# A nanobody against a Tsukamurella PemK/MazF toxin

The target is a type II toxin-antitoxin system toxin of the PemK/MazF family, from Tsukamurella; the sequence used may be just one domain of it.

Target sequence: MKRGEIWTGAGSGRASKPRPVVILQSDYFDATEAVTVCFLTSSERAMPLLRVPVPASPENGLSQDSWAMIDAVTTLKRANLRERVGVLEREHLITIGQRIPMFLGLAE

Starting nanobody (VHH, 122 residues): QVQLVESGGGLVQAGGSLRLSCAASGSISDLYRLGWYRQAPGKQRELVAVIDNKGRTFYADSVEGRSTISSDNAKNTVYLQLSSLKPEDTAVYYCNARRAGSDGDDGHYSYWGQGTQVTVSS

The predicted pose of the binder on its target:
């Protein structure tokens, strides 16, 4: 599990759907029980700073064009991320990395 | 439900070639991506090659230039041709299929075969 990979983020094991997440956490911190991620959605919204478009591709493995949700950064247990969907293209990962500090107020 | 059956594994000498087949059956109309993963002993399962429902392909760097993924839609079968095989290609090879969620569902659902052993001798 490495930064930029897209994994299925299982919530609870019951009615939860295997939603895709992007691994944001640096590979330097790869021994933590939980990992920092953001969710991907196929639901288009007109939120240009909070939605980073990610067109579906065989490399990223998404079923349809999606958006990374800058406002949906969370931590999940590594054990609950069961399957790698694909790898996010570098240009999109760079864009996400620029937006998150802005969202968190770290870029002032 | 989706069932996937791999075939074509076996023992091959280094420099040889192998063709793996994966036949899909069941509720296969909503599958958008088929492919091959492999797992060597003591290693994580890794992507080898995938093909989507638009015919686009992606190959792992470790097999690029030495592998070809293709599909036969009439037989609901995906093939992986491996050539110039190396001992590090020794692994269990798994067929994978992905289904998208229904309307309003961002889910990504996978189905896996039981795997076929490929062993490359030096």
């Amino acid at each position: 599990m490495k930064r930029g990979e897209i994994w299925t983020g299982a919530g609870s094991g019951r009615a939860s759907k295997p939603r895709p997440v992007v691994i944001l956490q640096s590979d330097y911190f790869d021994a933590t029980e939980a990992v920092t991620v953001c969710f991907l959605t196929s639901s288009e919204r007109a939120m240009p700073l909070l939605r980073v478009p990610v067109p579906a591709s065989p490399e990223n493995g998404l079923s349809q064009d999606s958006w990374a949700m800058i406002d949906a950064v969370t931590t999940l247990k590594r054990a609950n991320l069961r399957e790698r969907v694909g790898v996010l293209e570098r240009e999109h990962l760079i864009t996400i990395g620029q937006r998150i500090p802005m969202f968190l107020g770290l870029a002032e | 439900q989706v069932q996937l059956v791999e075939s074509g594994g076996g023992l091959v000498q280094a420099g040889g070639s192998l063709r793996l087949s994966c036949a899909a059956s069941g509720s296969i109309s909503d599958l958008y991506r088929l492919g091959w993963y492999r797992q060597a002993p003591g290693k994580q399962r890794e992507l080898v090659a995938v093909i989507d429902n638009k015919g686009r392909t992606f190959y792992a760097d470790s097999v690029e230039g030495r592998s070809t993924i293709s599909s036969d839609n009439a037989k609901n079968t995906v093939y992986l041709q491996l050539s110039s095989l190396k001992p590090e290609d020794t692994a269990v090879y798994y067929c994978n299929a992905r289904r998208a969620g229904s309307d309003g569902d961002d889910g990504h659902y996978s189905y896996w075969g039981q795997g076929t052993q490929v062993t490359v001798s030096s």

The site is mostly loops: target R14 and K17 to P20, S42, A56 to E59, G61 to Q64, and E83 and R84. Strands contribute L40, T41, S66 and V85. The nanobody's CDR2 lies against target P58, CDR1 sits by G61, and CDR3 covers much of the rest. Numbering is sequential along each chain and follows no antibody scheme.

Every structure and binding outcome here is a prediction, with no measured affinity behind it. Each step makes one substitution in the nanobody and is compared with the parent, the best design up to that point.

## 1. H108F

H108, in CDR3, rests against target P20 and L62, hydrogen-bonds to S63, and makes a main-chain hydrogen bond with P18. Phenylalanine outperforms it in silico, and this variant becomes the parent.

The ring takes a different seat, against target T8, E83 and V85, while nanobody R98 gains a hydrogen bond to the backbone of target G61. Covering V85 with a nonpolar ring probably more than repays the lost polar contacts.

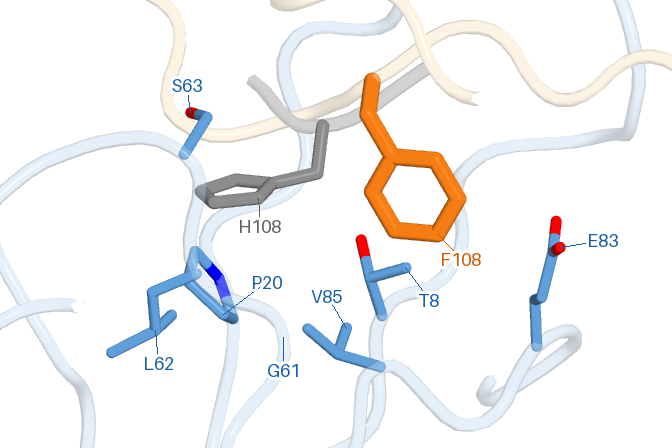
H108F with target T8, P20, L62, S63, E83 and V85, the old side chain in gray, the new in orange and target residues in blue. These views use one predicted model apiece and draw its polar contacts as dashes; the text follows the consensus of the predictions, so the two can differ.

## 2. G101F

G101, in CDR3, has no consistent contact with the target. The substitution is predicted to be tolerated, without benefit, so the parent stays.

F101 reaches target K17 and P18. Nanobody D105 gains a salt bridge to target K17, but nanobody D106 loses its own to R19, and these changes may cancel.

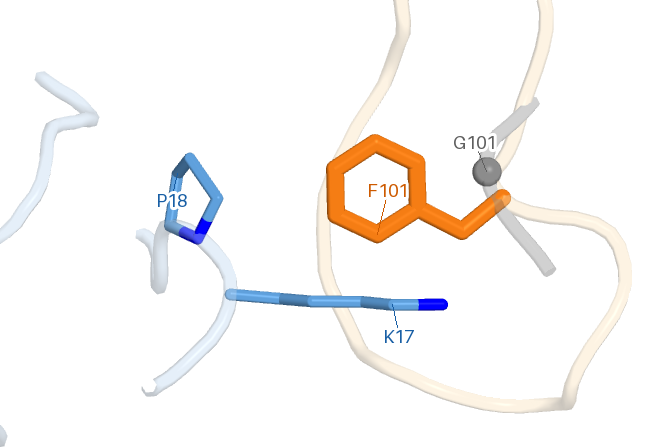
G101F beside target K17 and P18.

## 3. V50F

V50, in CDR2, sits against target P58. Phenylalanine here is predicted to be severely damaging and is dropped.

No reliable pose emerges, so there are no new contacts to read. Plausibly, valine already fills the space beside the proline and a ring crowds it.

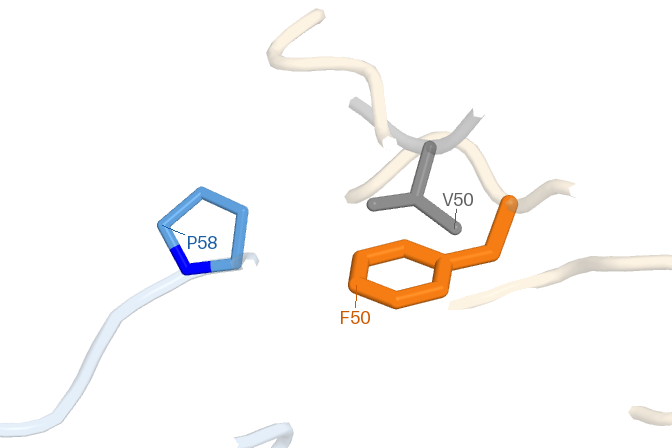
V50F with target P58.

## 4. R98Y

R98, in CDR3, hydrogen-bonds to the backbone of target G61, R84 and V85, and leans on V85. With tyrosine, the design underperforms badly in silico.

The complex cannot be modelled with confidence. A guanidinium group can donate to several backbone carbonyls at once, which a phenol cannot, and that is the likely loss.

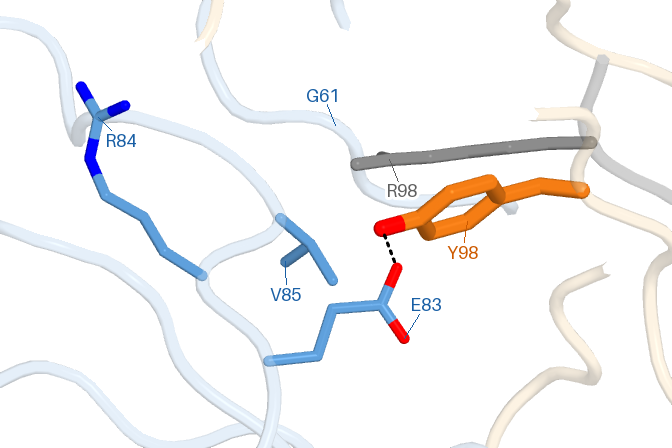
R98Y with target G61, E83, R84 and V85.

## 5. D105G

D105, in CDR3, lies against target K17. Removing its side chain leaves the predicted binding about level, and the parent is kept.

G105 only grazes target S63 and Q64, while nanobody D103 takes up contact with K17. This acidic loop seems able to shift and supply a replacement.

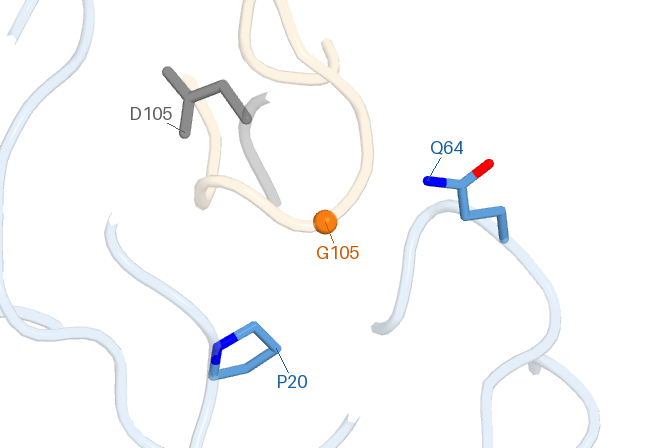
D105G near target P20 and Q64, with the old binder laid onto the new pose.

## 6. G107A

G107, in CDR3, brushes target S16, P18 and S63. Alanine is predicted to be neutral and is not adopted.

Its methyl group meets target P18, but nanobody D106 loses its salt bridge to R19 and a hydrogen bond to S42. A small packing gain may be offset next door.

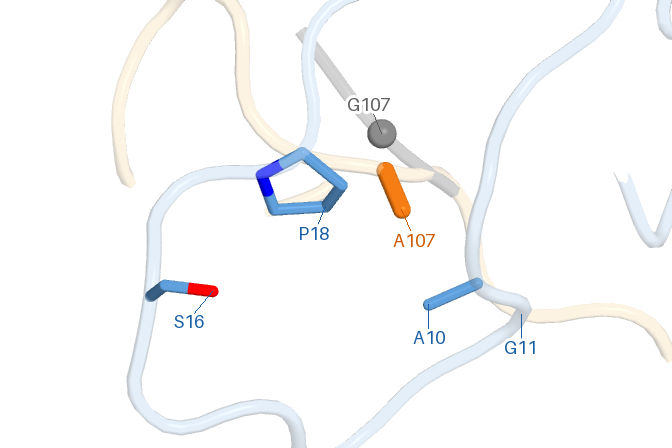
G107A with target A10, G11, S16 and P18.

## 7. S110L

S110, in CDR3, hydrogen-bonds to target E83. Leucine is expected to reduce affinity sharply, so serine stays.

The variant has no trustworthy pose. A bulky nonpolar group is probably a poor neighbor for the glutamate, though size and polarity change together here.

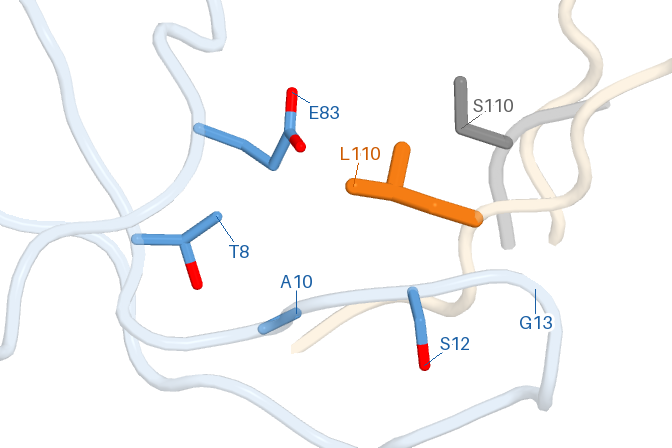
S110L with target T8, A10, S12, G13 and E83.

## 8. R98K

The arginine that bonds to the backbone of target G61, R84 and V85 now becomes lysine. The prediction is a large loss of affinity, and the parent stands.

K98 forms a salt bridge with target E83 in place of those bonds, and nanobody D106 loses contact with target P20. Positive charge alone appears insufficient: lysine, like tyrosine, lacks arginine's broad array of donors.

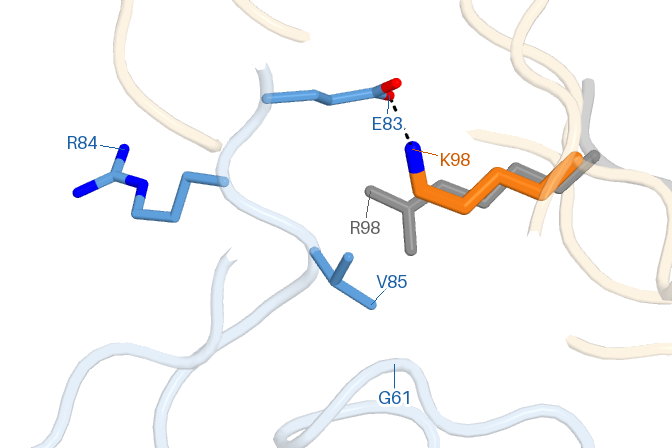
R98K with target G61, E83, R84 and V85.

## 9. D106L

D106, in CDR3, forms a salt bridge with target R19, touches P20, and hydrogen-bonds to the side chain and backbone of S42. Leucine is predicted to be advantageous and is carried forward alongside F108.

L106 nestles among target P20, L40, T41, S42, Q64 and S66. Despite its polar residues, this hollow offers nonpolar surface at P20 and L40. Leucine probably fills it better and avoids the cost of stripping water from a carboxylate.

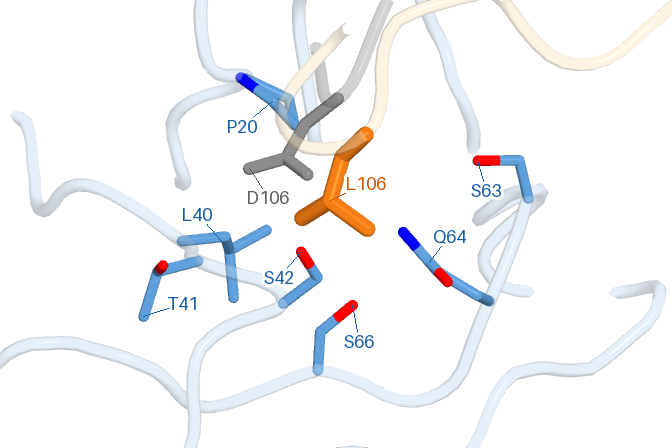
D106L with target P20, L40, T41, S42, S63, Q64 and S66.

## 10. Y109S

Y109, in CDR3, rests against target K17. Serine is predicted to be tolerated but offers no gain, so tyrosine remains.

S109 makes no lasting contact with the target, which suggests that the ring's contact with this flexible lysine is worth little.

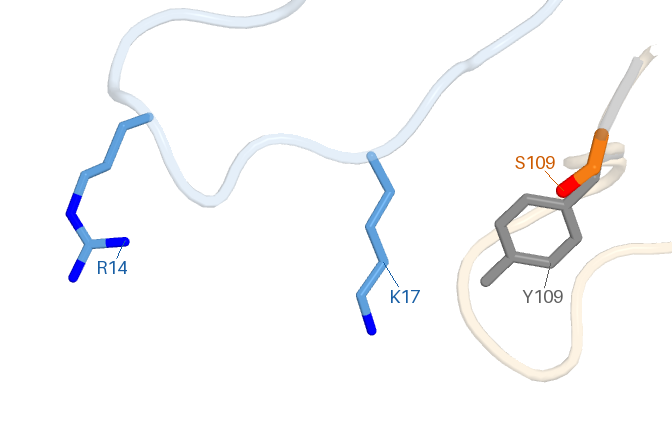
Y109S near target R14 and K17.

## 11. S110A

This substitution removes just the hydroxyl through which S110 bonds to target E83. The variant falls far below the parent in silico and is set aside.

A110 makes only a glancing contact with E83. Since alanine adds no bulk, crowding cannot be the whole story at this position; the loss of polarity is what it shares with leucine.

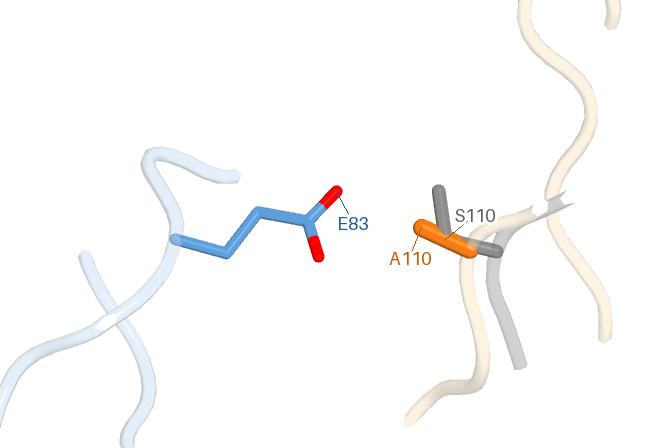
S110A with target E83.

## 12. F108A

F108 lies against target E83 and V85. Trimming it to alanine is predicted to be highly damaging, and the ring is retained.

A108 touches target P18 instead. Nanobody R98 loses its bonds to the backbone of G61 and V85 and pairs with E83, while nanobody L106 picks up target L62. The ring probably both covers V85 and helps hold the arginine in place.

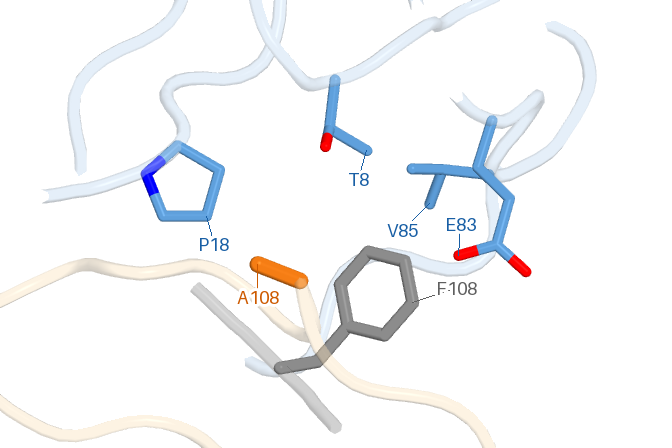
F108A with target T8, P18, E83 and V85.

## 13. Y32R

Y32, in CDR1, hydrogen-bonds to the backbone of target G61 and lies against S63. Arginine is expected to reduce affinity greatly and is not kept.

R32 bonds to the backbone of S63 instead, and nanobody R33 loses contact with G61. New main-chain bonds from nanobody G104 and D105 to target S42 and Q64 do not compensate. The likely cost is a looser hold on the G61 loop.

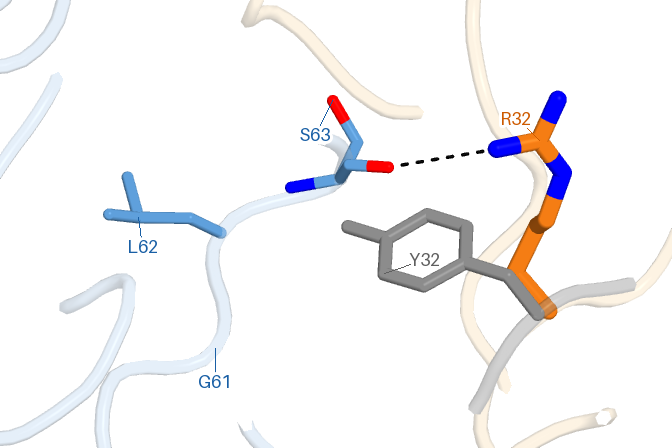
Y32R with target G61, L62 and S63.

## 14. F58K

Nanobody F58, in CDR2, covers target P58 and E59. Lysine underperforms it in silico, leaving the parent unchanged.

K58 touches the same residues but forms no salt bridge with E59, and nanobody G104 gains a main-chain bond to target S42. A flat ring presumably suits the proline better than a flexible, charged chain.

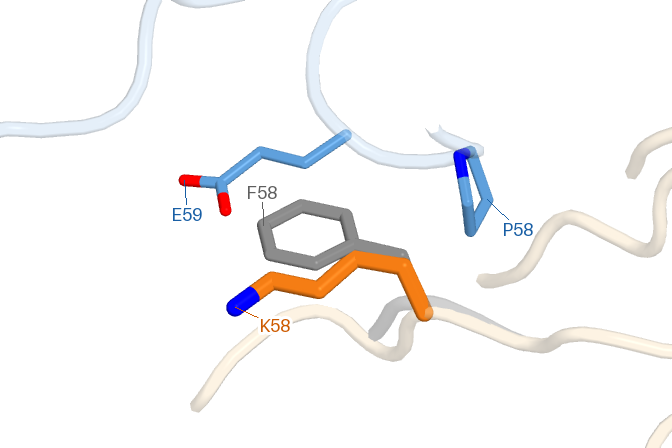
F58K with target P58 and E59.

## 15. R98K

Lysine is now tried in the parent carrying L106, where R98 still bonds to the backbone of target G61, R84 and V85. Again the substitution is predicted to be severely damaging, and arginine stays.

K98 once more pairs with target E83, and nanobody Y109 gains contact with target R14. The same result in both parents strengthens the inference that the backbone bonds matter more than a salt bridge.

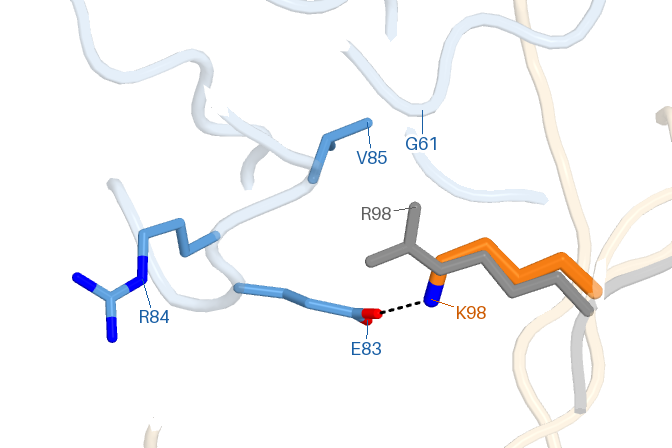
R98K in the L106 parent, with target G61, E83, R84 and V85.

## 16. S110D

Aspartate replaces the serine that bonds to target E83. It performs about as well as the parent in silico and is not carried forward.

D110 touches target K17 and sits close to the like-charged E83. Nanobody F108 loses contact with E83, while nanobody D105 gains one with R19. The serine's hydrogen bond is therefore not indispensable in the models. A small polar residue fits all the results here, and K17 may soften the repulsion, but the contacts do not fully explain this tolerance.

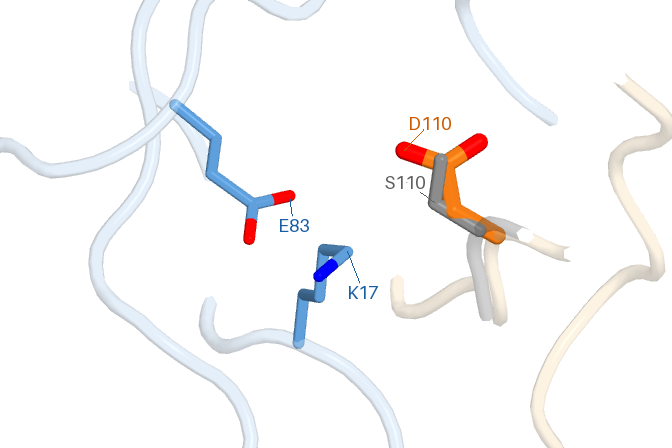
S110D with target K17 and E83.

## 17. L106F

L106 occupies the hollow formed by target P20, L40, T41, S42, Q64 and S66. Phenylalanine is expected to reduce affinity, so leucine is retained.

F106 touches the same residues, but nanobody S110 loses its bond to target E83. The larger, rigid ring may fit less comfortably and displace the rest of CDR3.

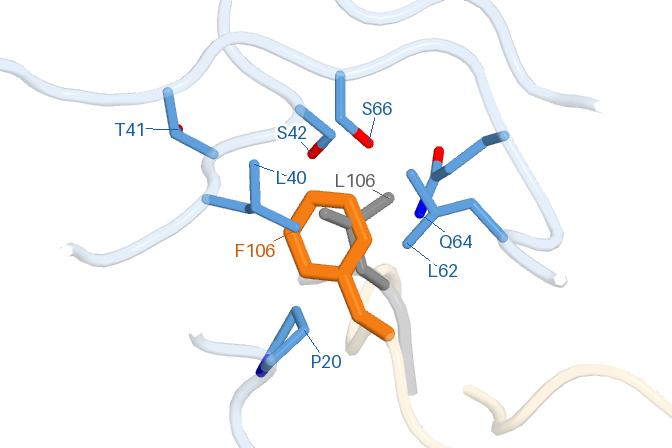
L106F with target P20, L40, T41, S42, L62, Q64 and S66.

## 18. R56Y

R56, in CDR2, hydrogen-bonds to the backbone of target A56 and lies along P58. Tyrosine is predicted to be damaging and is discarded.

Y56 keeps the proline contact but loses the backbone bond, which probably accounts for the decline.

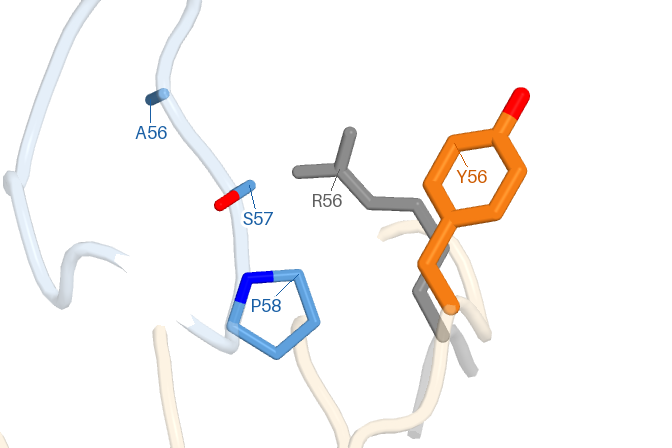
R56Y with target A56, S57 and P58.

## 19. L106T

Threonine replaces the leucine seated among target P20, L40, T41, S42, Q64 and S66. The variant underperforms the parent in silico and is not kept.

T106 reaches only P20 and S42, so it seems too short to fill the hollow. Taken with aspartate and phenylalanine, this points to a preference for a medium-sized aliphatic side chain.

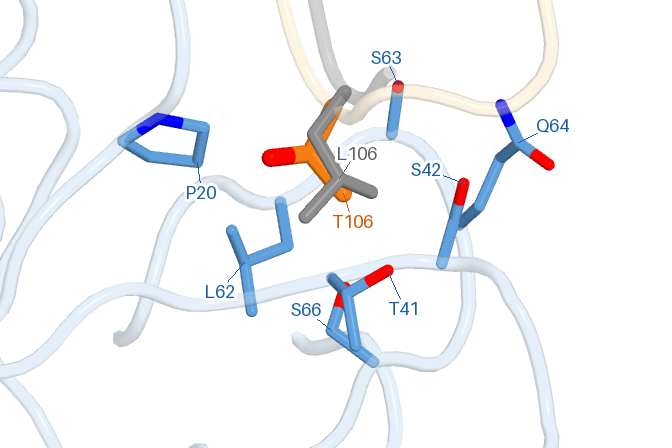
L106T with target P20, T41, S42, L62, S63, Q64 and S66.

## The final design

The best design overall is H108F + D106L, which far outperforms the starting nanobody in silico, although its modelled interface is only moderately confident.

Final sequence: QVQLVESGGGLVQAGGSLRLSCAASGSISDLYRLGWYRQAPGKQRELVAVIDNKGRTFYADSVEGRSTISSDNAKNTVYLQLSSLKPEDTAVYYCNARRAGSDGDLGFYSYWGQGTQVTVSS

In this model, nanobody D105 makes the salt bridge to target R19 and the hydrogen bonds to T41 and S42 that D106 made at the start. The neutral result for D105G came before that rearrangement and may no longer apply.

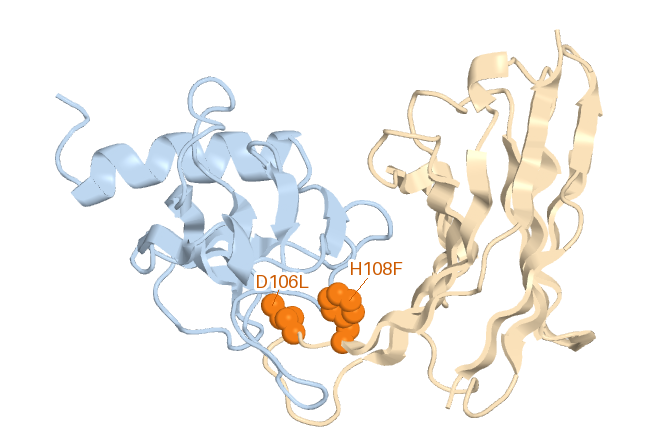
The final complex, with the target in pale blue, the nanobody in pale orange and the side chains that differ from the start as orange spheres.

## What this target wants

The predictions favor a CDR3 with well-fitted nonpolar anchors: leucine at nanobody position 106, in the hollow by target P20 and L40, and phenylalanine at 108, against target E83 and V85. Between the target's G61 loop and R84 and V85, they favor arginine at 98, bonding to backbone. Position 110 does best with a small polar residue beside target E83.

Outside CDR3, the models favor Y32 against the target's G61 loop, and a compact V50, an aromatic F58 and a backbone-bonding R56 around target P58. Nanobody positions 101, 107 and 109 accept the substitutions tried, without gain.

The changes to avoid, by these predictions, are extra bulk at 50 or 106, a short side chain at 106 or 108, and a nonpolar one at 110. The models also disfavor giving up the backbone hydrogen bonds made from 32, 56 and 98, even when a salt bridge appears in exchange at 98.